# Tuning a minibinder against a DUF2007 domain

An aspartate on a beta strand, right next to a phenylalanine, puts a negative charge amid the nonpolar side chains of this binding site. The target is a DUF2007 domain-containing protein from Sphingomonadales, possibly just one domain of it, and the binder is a helical miniprotein of 91 residues.

Target sequence: MPLVELVRLPNGAEAELLRGRLESAGVHAVCFDAGMNIAESVGLMIPVRIMVLDEDLGEARALMAEFGAE

Starting binder: GSAEEAFAEFVRELRGYNIGLYEEMIEVMRERGEEYGPEAVEALERFARLLRDPNASAEELVEARKRVHELIKDDEEEIAAEVLRRRKAAR

This is the structural model for those sequences.
Amino acid sequence: MPLVELVRLPNGAEAELLRGRLESAGVHAVCFDAGMNIAESVGLMIPVRIMVLDEDLGEARALMAEFGAE
Amino acid sequence: GSAEEAFAEFVRELRGYNIGLYEEMIEVMRERGEEYGPEAVEALERFARLLRDPNASAEELVEARKRVHELIKDDEEEIAAEVLRRRKAAR
């Protein structure tokens, strides 16, 4: 599969911040929705998937570990 | 209702992050036109247009997103991967 999921985040603002940090460090990433379910009112917190190329997954995980250590 | 308003806000939050992706995906699909057909391209174009529209209703956004998923869901991630590969190669 050409894209793999790196992480799910609770909102688009947090997802875009992480995507921006990954991009600054040289890893391209995209934000995808995890699906939409309007029938559930509590589903208002639709998770955002950050996806990367399969070949970049290891580097992306290493960068996330460095971000979390800060 | 309030659920529709909250969904519309969620979609508006995503549009600033994703609209460039969808526009690049449209370019990939147009280059592969015989593979996807005009209905799939039109669905993604409509969704991208609605994402730019601050007045789009929650119902329009949901319908448009579901239509895209219905037409290209098996390939959606592959097309996005091609966009990322192109971005990487451009460096």

All structures here are computed, and calculation rather than experiment decides whether a substitution strengthens binding, weakens it or leaves it alone.

The aspartate is target D33, which starts out in a salt bridge with binder R65. Binder helices 1 and 3 form the interface. Each trial modifies the working design, meaning the best one so far.

## Trial 1: F7Y+F10Y+E13R+N18G

With F7Y+F10Y+E13R+N18G, all in helix 1, computed binding is essentially unchanged. Binder Y10 hydrogen-bonds to target D33, but Y7 only grazes target I38 and I46, where F7 packs. R13 loses a hydrogen bond to the target A13 backbone, and G18 gives up a marginal contact. Gains and losses may cancel, and the starting design stays.

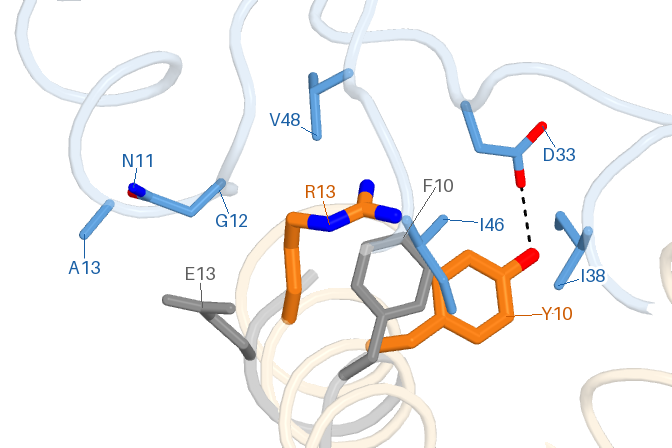
F10Y and E13R, with old side chains in gray and new ones in orange, near target G12, A13, D33 and V48 in blue. Here and below, any dashes link polar atoms that lie close in one sampled model; some don't hold up in repeat predictions, and the text doesn't count them.

## Trial 2: F10H

F10H in helix 1 ranks better and is carried forward. The phenylalanine rests on target V48. Histidine keeps that contact, adds target D33 and I46, and hydrogen-bonds to the A34 backbone. A ring that can both pack and hydrogen-bond probably suits this partly polar patch.

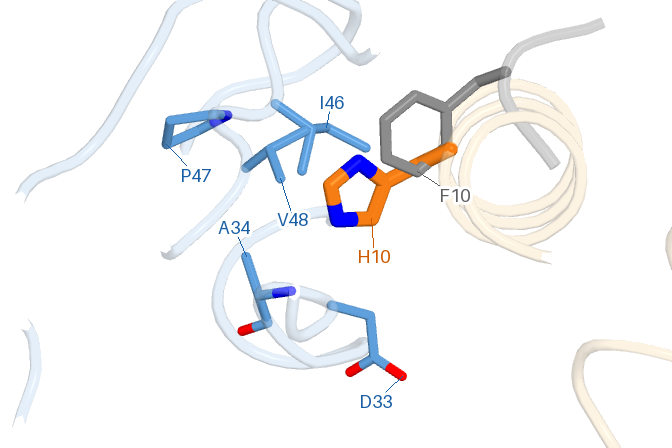
F10H beside target D33, A34, I46 and V48.

## Trial 3: F7Y+E13R+L14H+K73R

Computed binding goes down with F7Y+E13R+L14H+K73R. Binder F7 covers target D33, G35, M36 and A39, whereas Y7 merely brushes D33. R13 leaves target G12, and H14 trades target C31, D33 and V48 for G12 and E16. Position 73 in helix 3 has no lasting contact either way. Looser packing along helix 1 is a plausible cause.

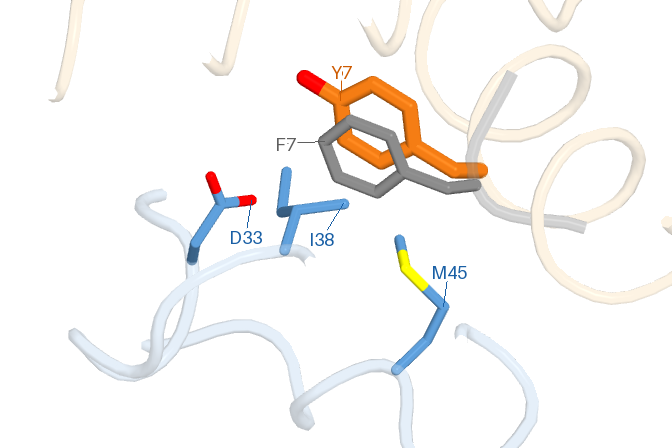
F7Y near target D33, I38 and M45, with the old binder superimposed on the new pose.

## Trial 4: L84Y

L84Y in helix 3 comes out far behind in the prediction. The leucine nestles among target L3, H28, A29, V30 and L53, and with tyrosine the binder cannot be placed reliably. The likely reading is that this largely nonpolar spot cannot accommodate a long, rigid ring with a hydroxyl tip.

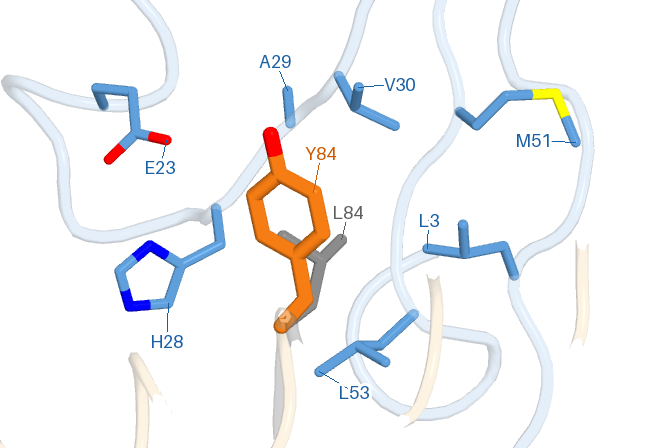
L84Y among target L3, H28, A29, V30 and L53.

## Trial 5: E76K

The calculation disfavors E76K, a charge reversal in helix 3. Lysine lies against target F32, which the glutamate hardly reaches. Elsewhere, though, binder A3 loses target E40, and binder V62 and K66 lose target M36. Those losses may outweigh the local gain in this version of the binder.

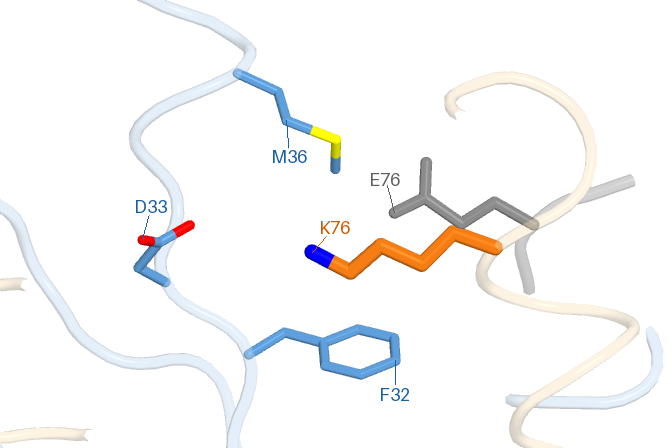
E76K with target F32, D33 and M36.

## Trial 6: F7Y+R65K+A80L+R91M

F7Y+R65K+A80L+R91M is inferior by the score. In helix 3, K65 preserves the salt bridge to target D33 and L80 adds target L3, while the terminal M91 moves from target G26 to H28. In helix 1, Y7 picks up target I46, but it and V11 come off D33, and N18 loses its hydrogen bond to the target C31 backbone. The cost may lie there, though no substitution can be singled out.

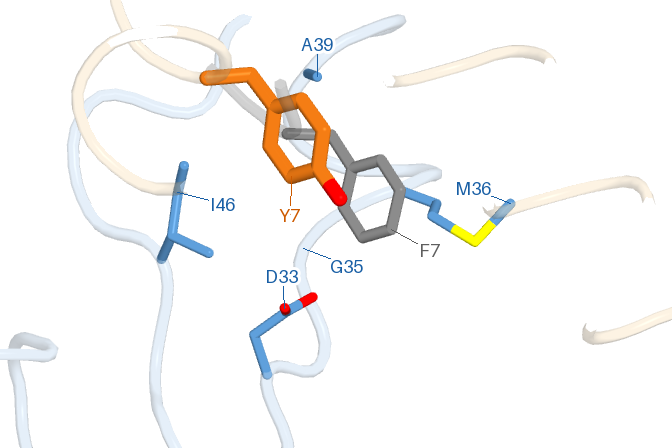
F7Y against target D33, G35, M36, A39 and I46.

## Trial 7: L21R

L21R in helix 1 ranks worse. Arginine retains the leucine's contacts with target V30 and F32 and adds a hydrogen bond to the C31 backbone, while binder F7 slips off target D33 and G35. The new bond may not repay that loss, or the cost of drawing a charge out of water beside nonpolar residues.

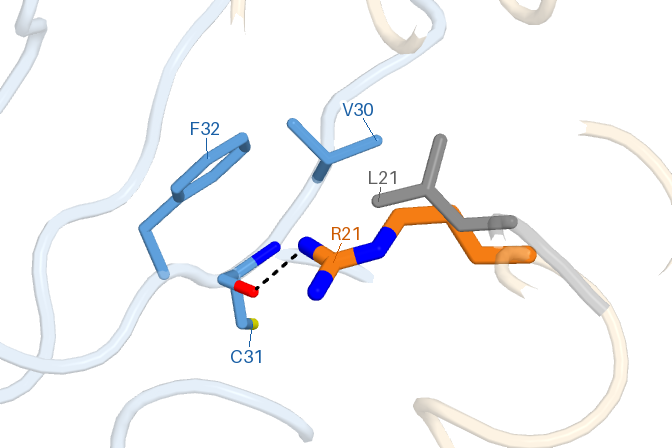
L21R alongside target V30, C31 and F32.

## Trial 8: E13K

With E13K in helix 1, computed binding goes down. The glutamate sits against target G12, but lysine finds no stable partner, and binder F7 and V11 both lose target D33. The substitution seems to disturb how the rest of the helix is seated.

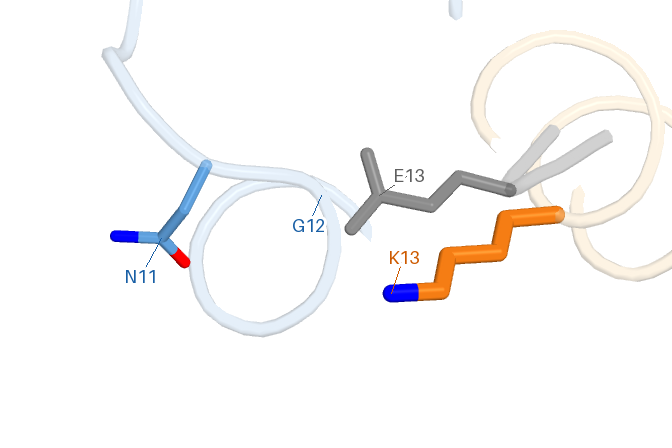
E13K near target N11 and G12.

## Trial 9: V11L+E77D+R87K+R91Q

V11L+E77D+R87K+R91Q comes out ahead in the prediction and becomes the working design. Binder L11 and K87 preserve contacts with target D33 and H28, respectively. Q91, in the terminal loop, leaves target G26 to hydrogen-bond with H28. The shorter D77 in helix 3 touches target L3, giving up F32 and a salt bridge with R49. The new hydrogen bond may help, but its effect is not isolated.

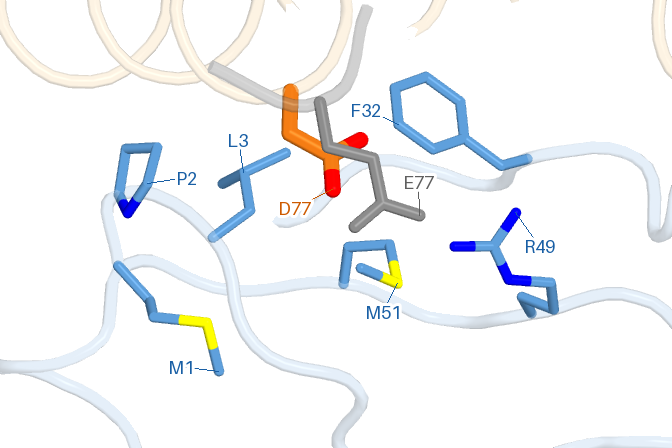
E77D with target L3, F32 and R49.

## Trial 10: A3P+E4V+F7Y+R65Y

A3P+E4V+F7Y+R65Y is disfavored by the calculation. Binder Y7 and Y65 both hydrogen-bond to target D33, but the R65 salt bridge is gone, as is binder H10's bond to the target A34 backbone. Early in helix 1, P3 moves from target E40 to V42, and V4 makes no lasting contact. Neutral hydroxyls may be poor compensation for the lost charge pair.

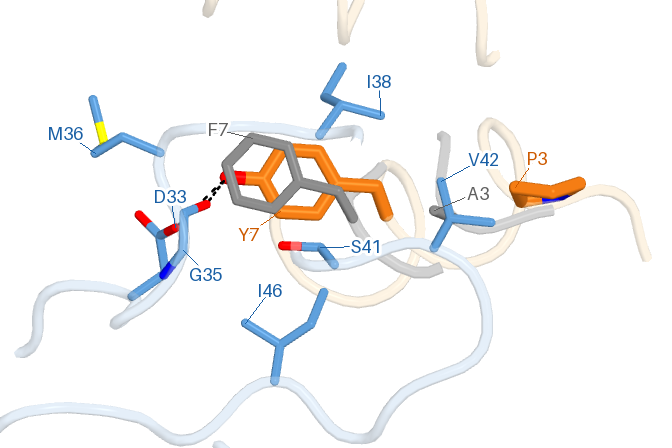
F7Y and A3P near target D33, G35, I38, V42 and I46.

## Trial 11: E4V+V62W+E78Y+A81F

Computed binding goes down sharply with E4V+V62W+E78Y+A81F. In helix 3, W62 gains packing against target M36, but Y78 loses target P2, and F81 exchanges target L3 for L53. Binder D77 and R85 also lose their contacts, and V4 stays clear of the target. A large ring replacing alanine could wedge helix 3 away, although it is not tested alone.

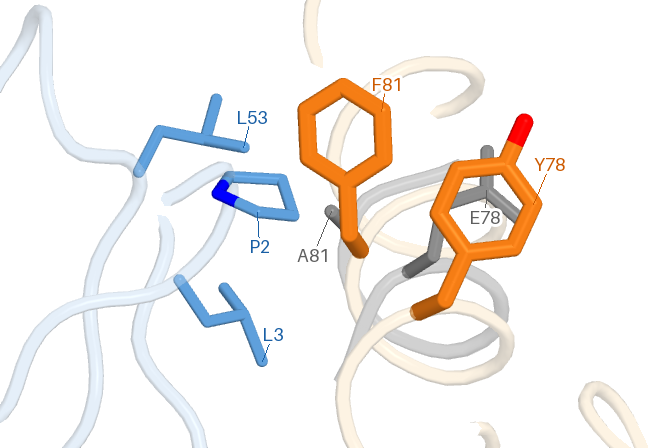
A81F and E78Y beside target P2, L3 and L53.

## Trial 12: E13D+H69Q+L84D

E13D+H69Q+L84D ranks far worse. In the working design, E13 contacts target N11 and G12, H69 skims target D33 and G35, and L84 fills the spot by target V30 and L53. The variant has no dependable bound structure. Burying a carboxylate in place of leucine is the chief suspect, but the other substitutions may contribute.

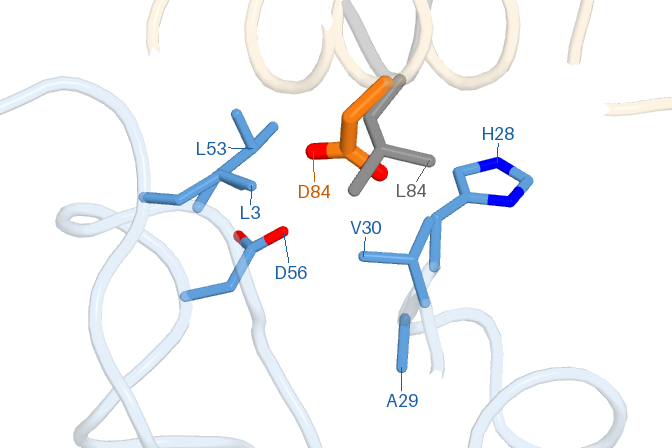
L84D among target H28, A29, V30 and L53, with the variant superimposed on the earlier design's pose.

## Trial 13: E13Y+N18V+D77N+A80Y

By the score, E13Y+N18V+D77N+A80Y is greatly inferior. In helix 1, Y13 and V18 find new partners but forfeit hydrogen bonds to the target backbone at G12 and C31. In helix 3, N77 bonds to the target L3 backbone and Y80 spreads over target L3, V30 and F32. The whole binder shifts and its F7 loses target D33 and G35, so the new contacts probably come at the expense of overall fit.

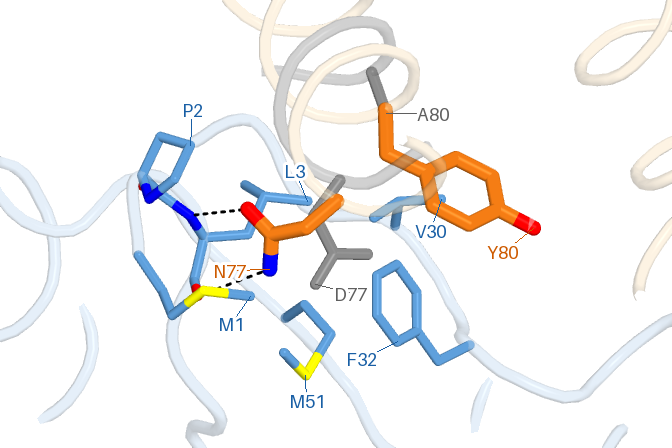
D77N and A80Y with target M1, P2, L3, V30 and F32.

## Trial 14: L14N+H69D+E76K

The calculation favors L14N+H69D+E76K, and all three are kept. N14 in helix 1 surrenders leucine's packing against target D33 and V48, D69 in helix 3 has no stable contact, and K76 meets target F32. Binder H10 now hydrogen-bonds to target D33 instead of the A34 backbone, which may be the benefit. Since E76K alone ranks worse in trial 5, either its effect depends on context or its companions outweigh it.

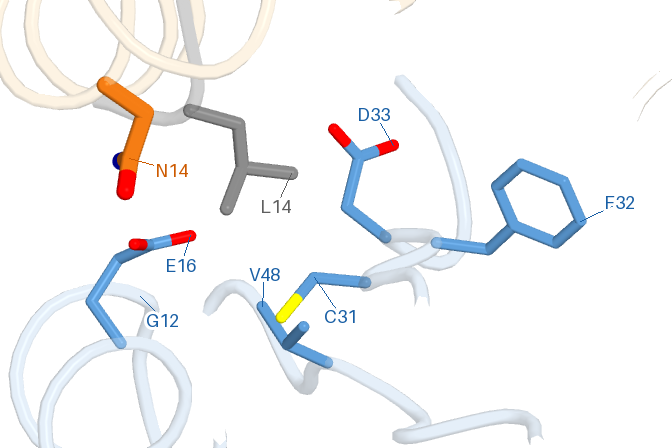
L14N near target G12, E16, D33 and V48.

## Trial 15: A6M+F7L+L84Y

A6M+F7L+L84Y falls far behind in the prediction. Beforehand, binder A6 touches target L44, F7 covers the patch around target M36, and L84 sits by target V30 and L53. No trustworthy complex emerges afterward. L84Y has that effect by itself in trial 4, so this says little about the helix 1 substitutions.

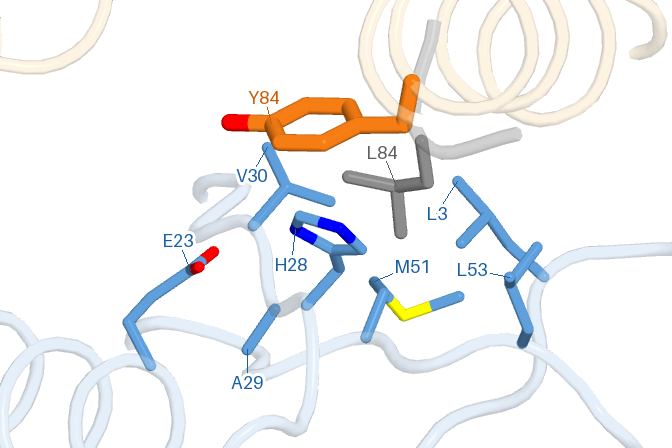
L84Y with target H28, A29, V30 and L53.

## Trial 16: Y17F+D77N+A81V+Q91I

Y17F+D77N+A81V+Q91I is strongly disfavored by the calculation. Y17 in helix 1 lies against target E16 and R19 and hydrogen-bonds to the C31 backbone; without the hydroxyl, F17 sits at target E23 instead. I91 loses the bond to target H28, while N77 remains marginal and V81 keeps alanine's partners. The missing hydrogen bonds are the likeliest explanation.

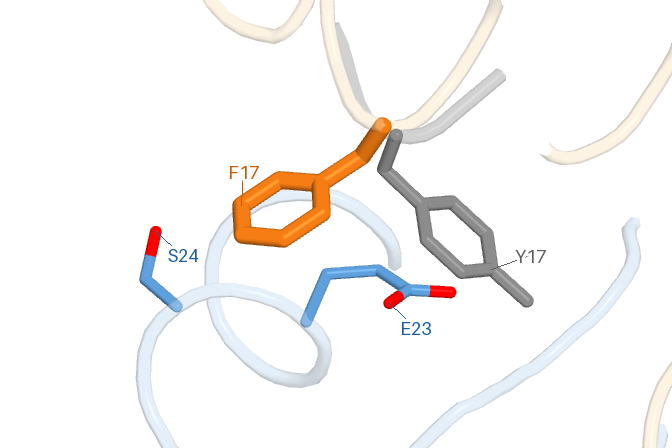
Y17F near target E23 and S24, with the old binder superimposed on the new pose.

## Trial 17: L21W+L84Y+K87Y+Q91H

With L21W+L84Y+K87Y+Q91H, computed binding drops steeply. Binder L21 lightly touches target V30 and F32, and L84, K87 and Q91 converge on target H28. With rings at all these positions, the binder's placement is too uncertain to interpret. Crowding is plausible, and L84Y alone could account for it.

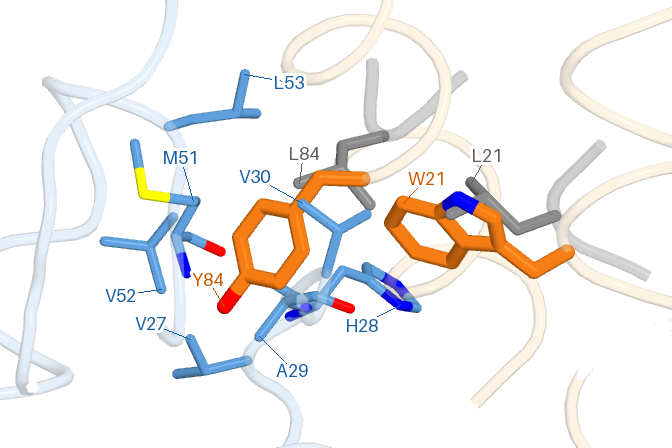
L84Y and L21W near target H28, V30 and L53, with the variant superimposed on the earlier design's pose.

## Trial 18: F7Y

On its own, F7Y in helix 1 ranks worse. Tyrosine keeps phenylalanine's contacts with target D33, G35, M36 and I46 and adds a hydrogen bond to D33. However, binder H10 loses its own bond to that aspartate, and binder K66 leaves target M36. Here the hydroxyl appears to displace an existing interaction, so the new bond may add nothing overall.

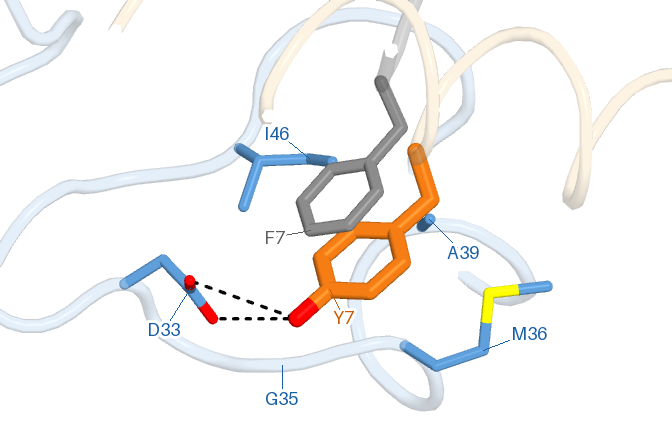
F7Y beside target D33, G35, M36 and I46.

## Trial 19: E4L+E27A+A40G+F47L

E4L+E27A+A40G+F47L is superior by the score and is retained. L4 in helix 1 only grazes target M36, as the glutamate does. Binder positions 27, in helix 1, and 40 and 47, in helix 2, have no lasting target contact before or after. Binder L84 gains target V52, but the contacts do not really explain the result.

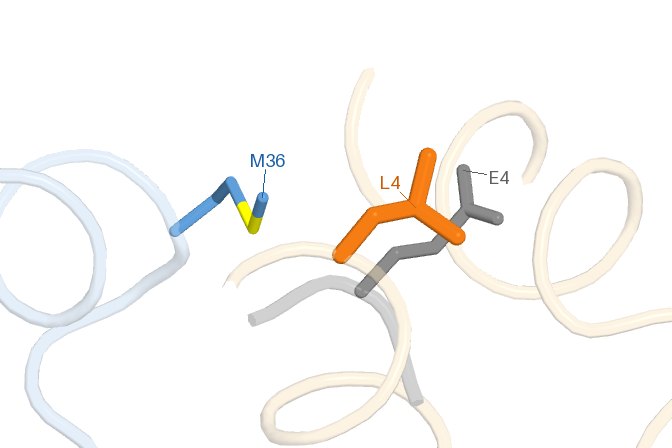
E4L near target M36.

## What the target wants from a binder

The best design is the one from trial 19, which ranks far better than the start and has a confidently predicted interface. It carries E4L+F10H+V11L+L14N+E27A+A40G+F47L+H69D+E76K+E77D+R87K+R91Q.

Final binder: GSALEAFAEHLRENRGYNIGLYEEMIAVMRERGEEYGPEGVEALERLARLLRDPNASAEELVEARKRVDELIKDDKDEIAAEVLRRKKAAQ

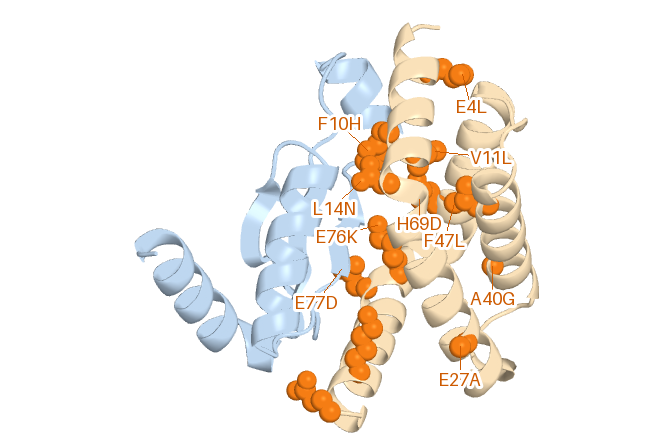
The final complex, with the target in pale blue, the binder in pale orange and side chains that differ from the start as orange spheres.

Around target D33, the predictions favor a mix of packing and polar partners on the binder: phenylalanine at 7 to cover target G35, M36 and I46, histidine at 10 for a hydrogen bond, and arginine at 65 for a salt bridge. Further along helix 1, the favored designs keep E13, a tyrosine at 17 that can reach the target C31 backbone, and leucine at 21.

On helix 3, they favor leucine at 84 against target H28, A29, V30, V52 and L53; every variant with tyrosine or aspartate there ranks far worse. The best design also keeps small alanines at 80 and 81, pairs K88 with target E55 and D56, and offers Q91 to target H28, although none of these is tested separately.

The predictions argue against tyrosine at binder position 7, lysine at 13 and arginine at 21, and less directly against bulk at 80 and 81. They also discourage adding a hydrogen bond or a larger side chain where it dislodges contacts the binder already has.